The target is an ABM domain-containing protein from the Methanobacteriaceae, and the sequence used here may be a single domain of it. The site spans a helical stretch from K59 to G79, a loop carrying L82, E85 and L86, and a strand running through I88, D89 and L90. It mixes hydrophobic side chains, such as M66 and F71, with charged ones, such as D63 and K72.

Target sequence: MIIVNATITAKPGKRDELISKSQDLIKATRLEPGCISYNLYASTEDEDALVMIEQWENKEVLDTHMQTEHFKAFGVAIGDILAEELGIDLYSAEKV

The binder is a 112-residue nanobody. Both chains are numbered sequentially, so its positions follow no antibody numbering scheme.

Starting nanobody: EVQLVESGGGLVQAGGSLRLSCVASGINASLSFMAWYRQPPGNERDWVATIIGRLVTYADSVKGRFTVSRDNAKNTLYLQMNSLEPEDTATYYCWDVLKDIWGQGTLVTVSS

Co-folded model of the target and the binder:
Amino acid sequence: MIIVNATITAKPGKRDELISKSQDLIKATRLEPGCISYNLYASTEDEDALVMIEQWENKEVLDTHMQTEHFKAFGVAIGDILAEELGIDLYSAEKV
Amino acid sequence: EVQLVESGGGLVQAGGSLRLSCVASGINASLSFMAWYRQPPGNERDWVATIIGRLVTYADSVKGRFTVSRDNAKNTLYLQMNSLEPEDTATYYCWDVLKDIWGQGTLVTVSS
């Protein structure tokens, strides 16, 4: 199982716009074969900080996800409202 | 504004190698979410590879032959192309996904 923590930092005042622009991505991603879970979370301490926490069956389905039109469209849609580069952390994990 | 310039294309015989460069310049230039596409003559652009942070994904047609790398100090994205085949003939473009900016392309011709 692959776990992804994708850290997303919005420009000041852009958090709700980023959340809104994520909805089509989330809906489409959950329908992809091999997507176990795909959820967006907002920080309770930093109003501009978000994280997408994702679970994928394996690296191959994650690679397929990153070439989908809905993933690319999301990247284009949020590019000018990000304060920082996307932070991507991958883990190979087993549920205990 | 960010600009992307590809270079390193040319004529190469089948089985040969080329390394393409994509140089990003401008205020806030970043290589954090980049892609390589190619456009064969008379066809649409085809996806080749994507890099996000440390993650690289490749089209099946190029896996094992092409390698993406990045030099952040030079703001340069590379595409190392080995074992080239005539069907790899195309104009190659880099794309900054977050800024939705494309380079002008560099032509690769693979002769048999």

Every structure and every verdict on binding here is computed, and none is measured. Each mutant carries one change to the nanobody and is compared with the working design, the best one found up to that point.

The first mutant is S32Y, in CDR1, where serine rests against the target's E85. Taken on its own, the change is predicted to disfavor binding strongly. The mutant has no reliable docked arrangement, so its contacts cannot be read. A long tyrosine side chain may be too much for the space beside the target's loop.

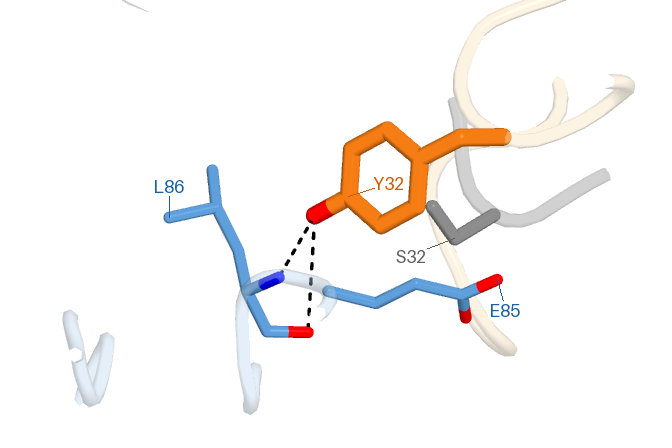
S32Y near the target's E85 and L86, with the old side chain in gray, the new one in orange and target residues in blue. Each close-up shows one of several predicted models, with close polar atoms joined by dashes; only those that persist from model to model count as bonds in the text.

F33I alters the neighboring CDR1 residue, a phenylalanine that lies against the target's F71. Against the working design, predicted binding is weaker. No trustworthy complex emerges. Isoleucine keeps the hydrophobic character, but probably lacks the reach and flat face with which one aromatic ring meets another.

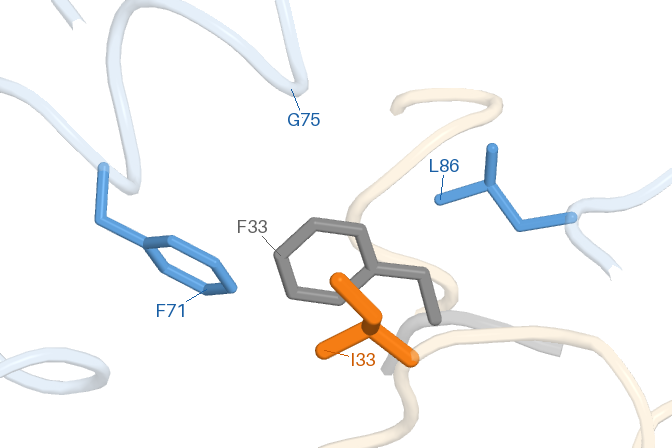
F33I with the target's F71, G75 and L86.

S32H returns to the serine beside the target's E85. This variant's modelled grip is about as tight as before. Histidine both touches E85 and hydrogen-bonds to it, while the nanobody's V97 loses contact with the target's G75. Gain and loss may cancel, and the position evidently admits a ring smaller than tyrosine's. Serine stays.

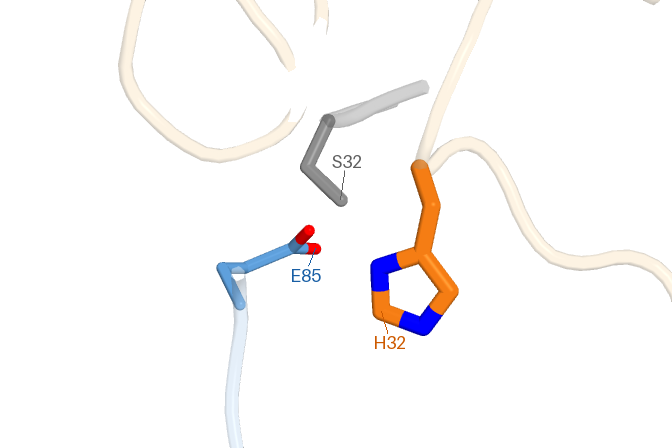
S32H beside the target's E85.

L55I changes a CDR2 leucine that sits on the target's M66 and L90. By itself, it appears neutral for predicted binding. Isoleucine keeps L90 and exchanges M66 for I88. Trading one hydrophobic partner for another plausibly buries a similar surface, and the leucine is retained.

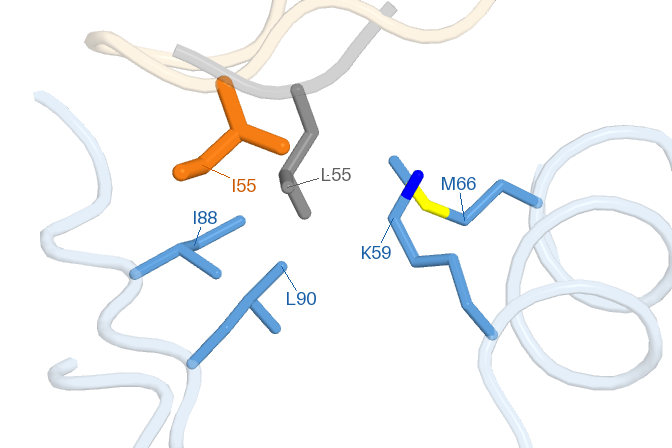
L55I among the target's K59, M66, I88 and L90.

F33V puts valine in place of the CDR1 ring that meets the target's F71. Computed binding is far weaker than the working design's, and the nanobody finds no dependable position. Valine is smaller still than isoleucine and fares worse, which suggests that this position has a volume to fill.

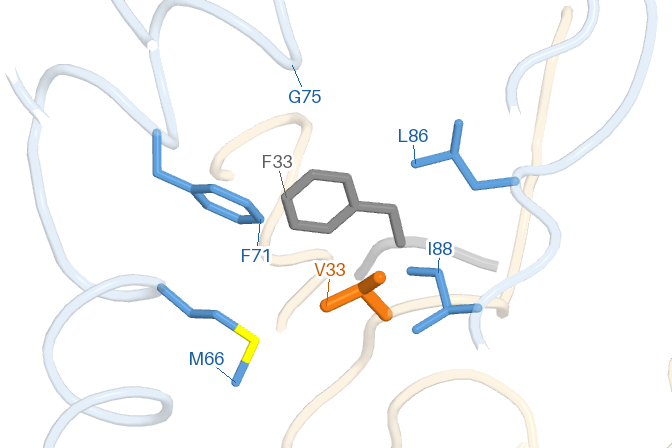
F33V with the target's M66, F71, G75, L86 and I88.

L98V shortens a CDR3 leucine that lies across the target's G75, G79 and L82. The variant's predicted hold is much looser, and its placement is uncertain. Glycines have no side chain and leave a shallow hollow on a helix. Leucine probably reaches into that hollow and on to L82, where valine would fall short.

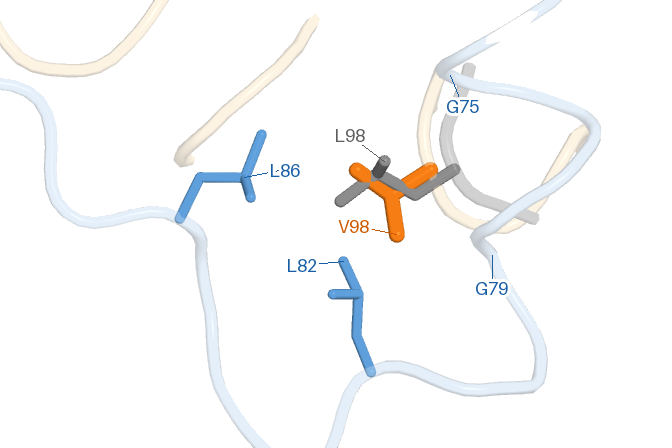
L98V facing the target's G75, G79, L82 and L86.

F33L offers leucine as the partner for the target's F71, again replacing phenylalanine. Taken alone, it is expected to disfavor binding, and the modelled complex is unreliable. All three aliphatic replacements lose ground, so hydrophobicity alone seems insufficient. The ring's size, its aromatic face or both are likely to matter.

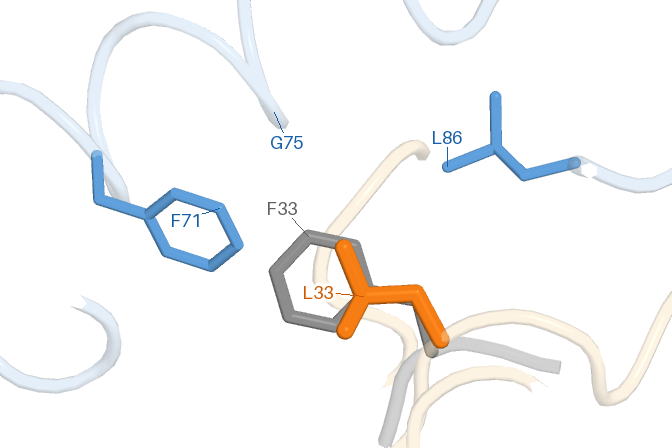
F33L with the target's F71, G75 and L86.

D100T replaces a CDR3 aspartate that leans on the target's V76. Set against the working design, it is predicted to bind far more weakly, with no well-defined pose. The old contact does not explain this, since threonine should suit a valine neighbor. The aspartate may instead help shape CDR3.

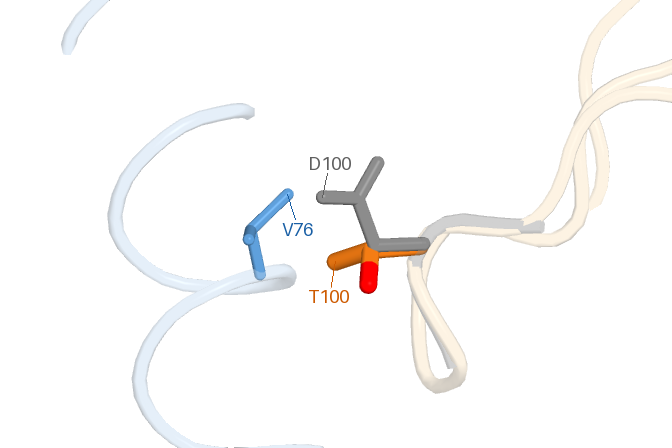
D100T near the target's V76, with the mutant laid onto the earlier design's pose.

I52V removes a methyl group from a CDR2 isoleucine nestled among the target's M66, F71 and I88. The variant's predicted grip is tighter than before. Valine keeps F71 and I88 but gives up M66, and the nanobody's L55 now reaches I88 as well. The altered shape may let CDR2 settle better against the strand. I52V enters the working design.

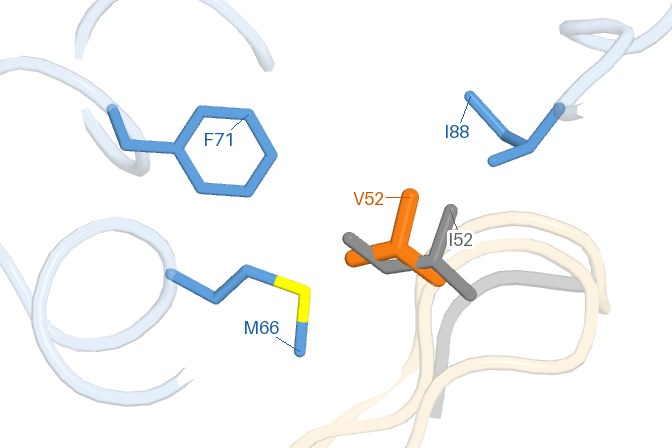
I52V among the target's M66, F71 and I88.

T57H enlarges a CDR2 threonine that, in this working design, touches the target's D63 and M66. On its own, the change strongly disfavors binding in the prediction, and no credible docking remains. Although histidine could in principle hydrogen-bond to aspartate, its ring probably finds too little room against the helix.

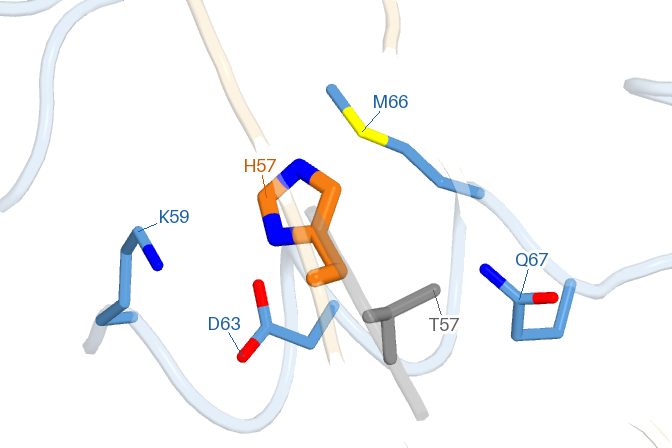
T57H facing the target's K59, D63, M66 and Q67.

D100L sets a hydrophobic side chain where the CDR3 aspartate meets the target's V76. Compared with the working design, computed binding is far weaker, and the pose is unresolved. Neither threonine nor leucine stands in for aspartate. Its charge or a role in loop structure may be responsible, but the contacts leave this open.

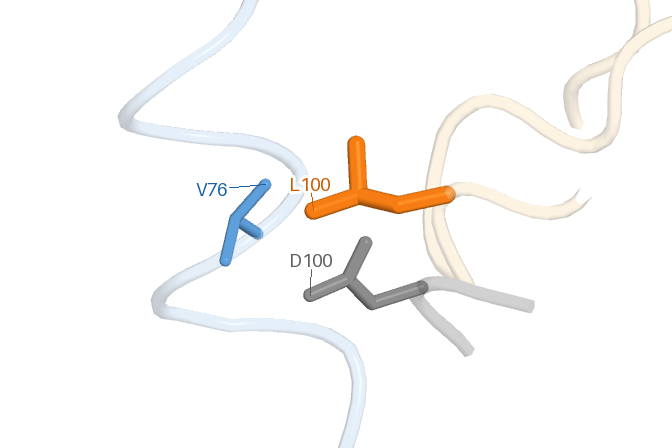
D100L near the target's V76.

L55F brings a ring to the CDR2 leucine, which now rests on the target's M66, I88 and L90. The modelled grip is essentially no tighter or looser. Phenylalanine touches I88 and L90 and, like isoleucine, lets go of M66. This patch seems to accept hydrophobic side chains of several shapes. Leucine remains.

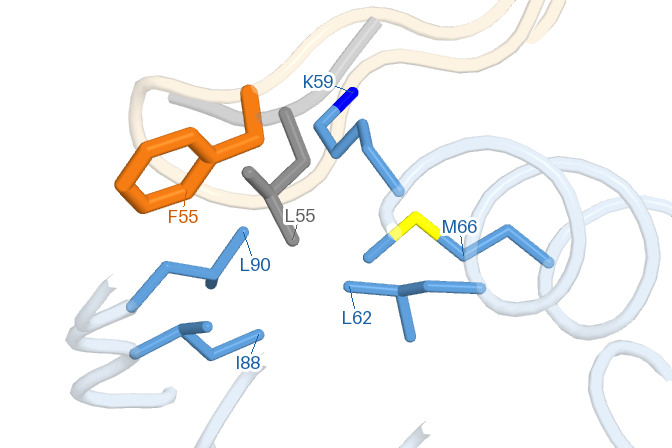
L55F with the target's K59, L62, M66, I88 and L90.

V52L lengthens the CDR2 valine that contacts the target's F71 and I88. Taken by itself, it appears to leave predicted binding about the same. Leucine adds M66, and the nanobody's W47 and T50 gain hydrogen bonds to the target's Q67, while its F33 loses the target's G75. Since leucine matches valine, the earlier gain over isoleucine probably reflects shape more than size. Valine is kept.

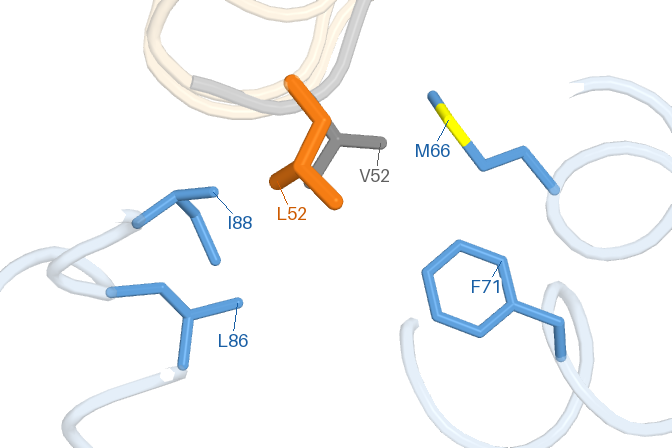
V52L among the target's M66, F71, L86 and I88.

L98W places tryptophan where the CDR3 leucine covers the target's G75, G79 and L82. Relative to the working design, expected binding is far weaker, with no convincing complex. The indole is probably too large for so shallow a hollow. With valine also disfavored, the position seems to call for a close fit in size.

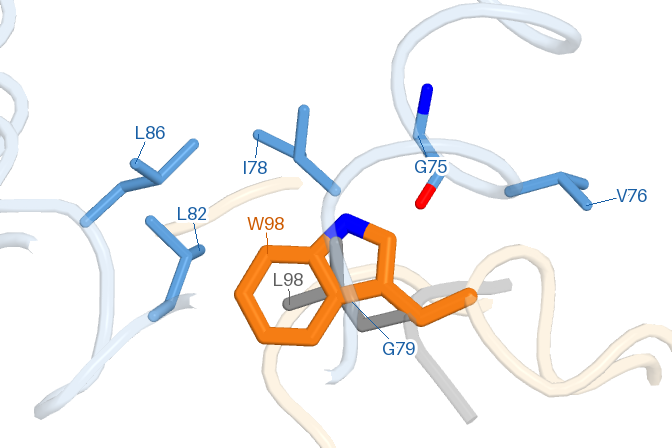
L98W facing the target's G75, V76, I78, G79, L82 and L86.

R54M removes the charge from a CDR2 arginine that only grazes the target's I88 and D89. The variant's predicted hold is much as before. Methionine makes no lasting contact with the target. Despite the nearby aspartate, the arginine's charge appears to contribute little, and the change is not adopted.

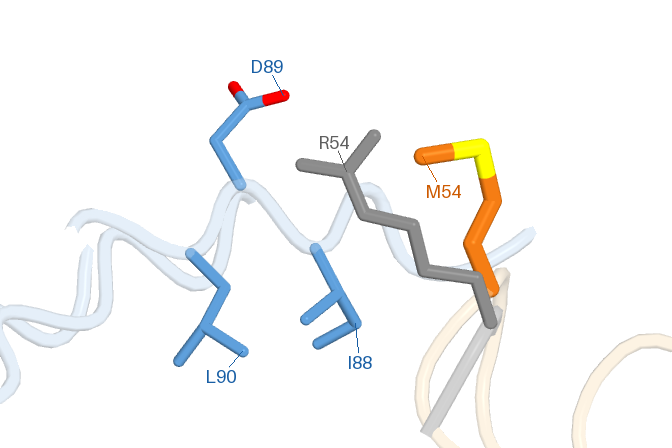
R54M near the target's I88, D89 and L90.

V52S swaps the CDR2 valine against the target's F71 and I88 for a small polar residue. Alone, it is predicted to disfavor binding heavily, and the nanobody cannot be placed with confidence. Serine probably leaves a gap and puts a hydroxyl in nonpolar surroundings, which valine, leucine and isoleucine all avoid.

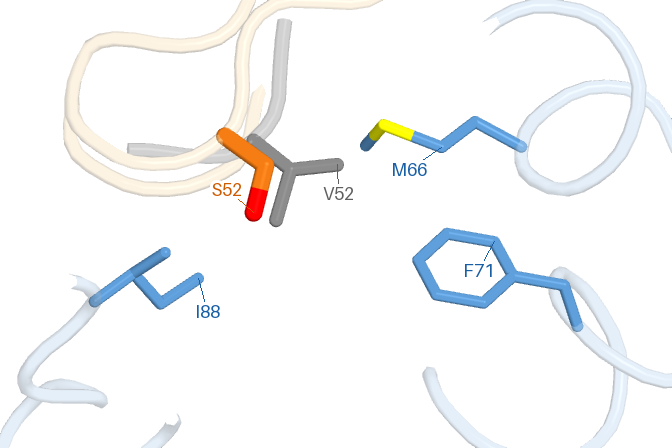
V52S among the target's M66, F71 and I88.

V97I adds a methyl group to a CDR3 valine lying on the target's G75. Against the working design, predicted binding is stronger. Isoleucine keeps G75 and extends to K72. Lysine has a long hydrocarbon stem below its charged tip, and the added carbon plausibly rests there. V97I joins I52V in the working design.

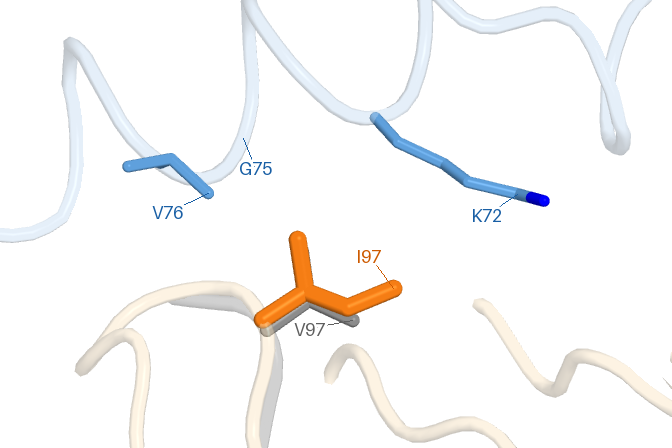
V97I with the target's K72, G75 and V76.

T57A trims the CDR2 threonine against the target's D63 and M66 to a methyl group. This variant's computed grip is far tighter than before. Alanine keeps both contacts. The nanobody's T50 now rests on the target's M66 and hydrogen-bonds to its backbone, and the nanobody's F33 gains the target's L86. Less bulk probably lets the surfaces close together, in keeping with the opposite result for histidine. T57A is carried forward.

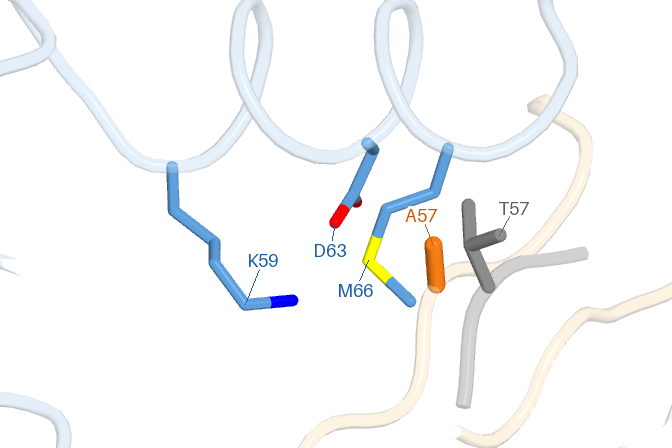
T57A facing the target's K59, D63 and M66.

The best design overall is I52V+T57A+V97I. It is predicted to bind far better than the starting nanobody, and its interface is modelled with confidence.

Final nanobody: EVQLVESGGGLVQAGGSLRLSCVASGINASLSFMAWYRQPPGNERDWVATIVGRLVAYADSVKGRFTVSRDNAKNTLYLQMNSLEPEDTATYYCWDILKDIWGQGTLVTVSS

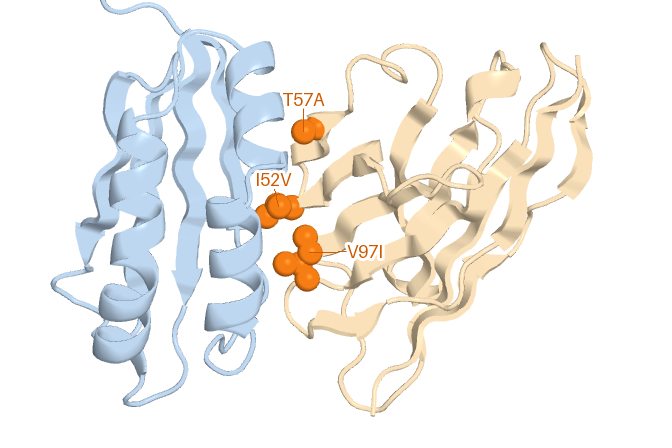
The final complex, with the target in pale blue, the nanobody in pale orange and the side chains changed from the start as orange spheres.

The predictions favor a binder that covers this target's hydrophobic surface with closely fitted side chains. Around the target's M66, F71, L86 and I88, they favor phenylalanine at nanobody position 33 and valine or leucine at 52. Position 55, over the target's I88 and L90, is more forgiving and takes leucine, isoleucine or phenylalanine. Position 57, against the target's D63 and M66, does best with the small alanine. Along the target's helix from K72 to G79, the preferred residues are isoleucine at 97 and leucine at 98, with aspartate kept at 100 for reasons the contacts do not reveal.

Polar contacts accompany this core in the final model. The nanobody's Y37 hydrogen-bonds to the target's K72, T50 to the backbone of M66, and the backbone of V56 to K59. The nanobody's K63 and R70 form salt bridges with the target's D63 and E85, respectively. None of these nanobody residues is varied, so their individual worth is unknown. Position 32 accepts serine or histidine, and position 54 seems to matter little.

The predictions argue against tyrosine at 32, histidine at 57 and tryptophan at 98, which probably crowd the interface. They also argue against aliphatic residues at 33, serine at 52 and valine at 98, which probably underfill it, and against threonine or leucine at 100. The favored changes are all small ones, of a carbon or a carbon and a hydroxyl, at positions already in contact with the target.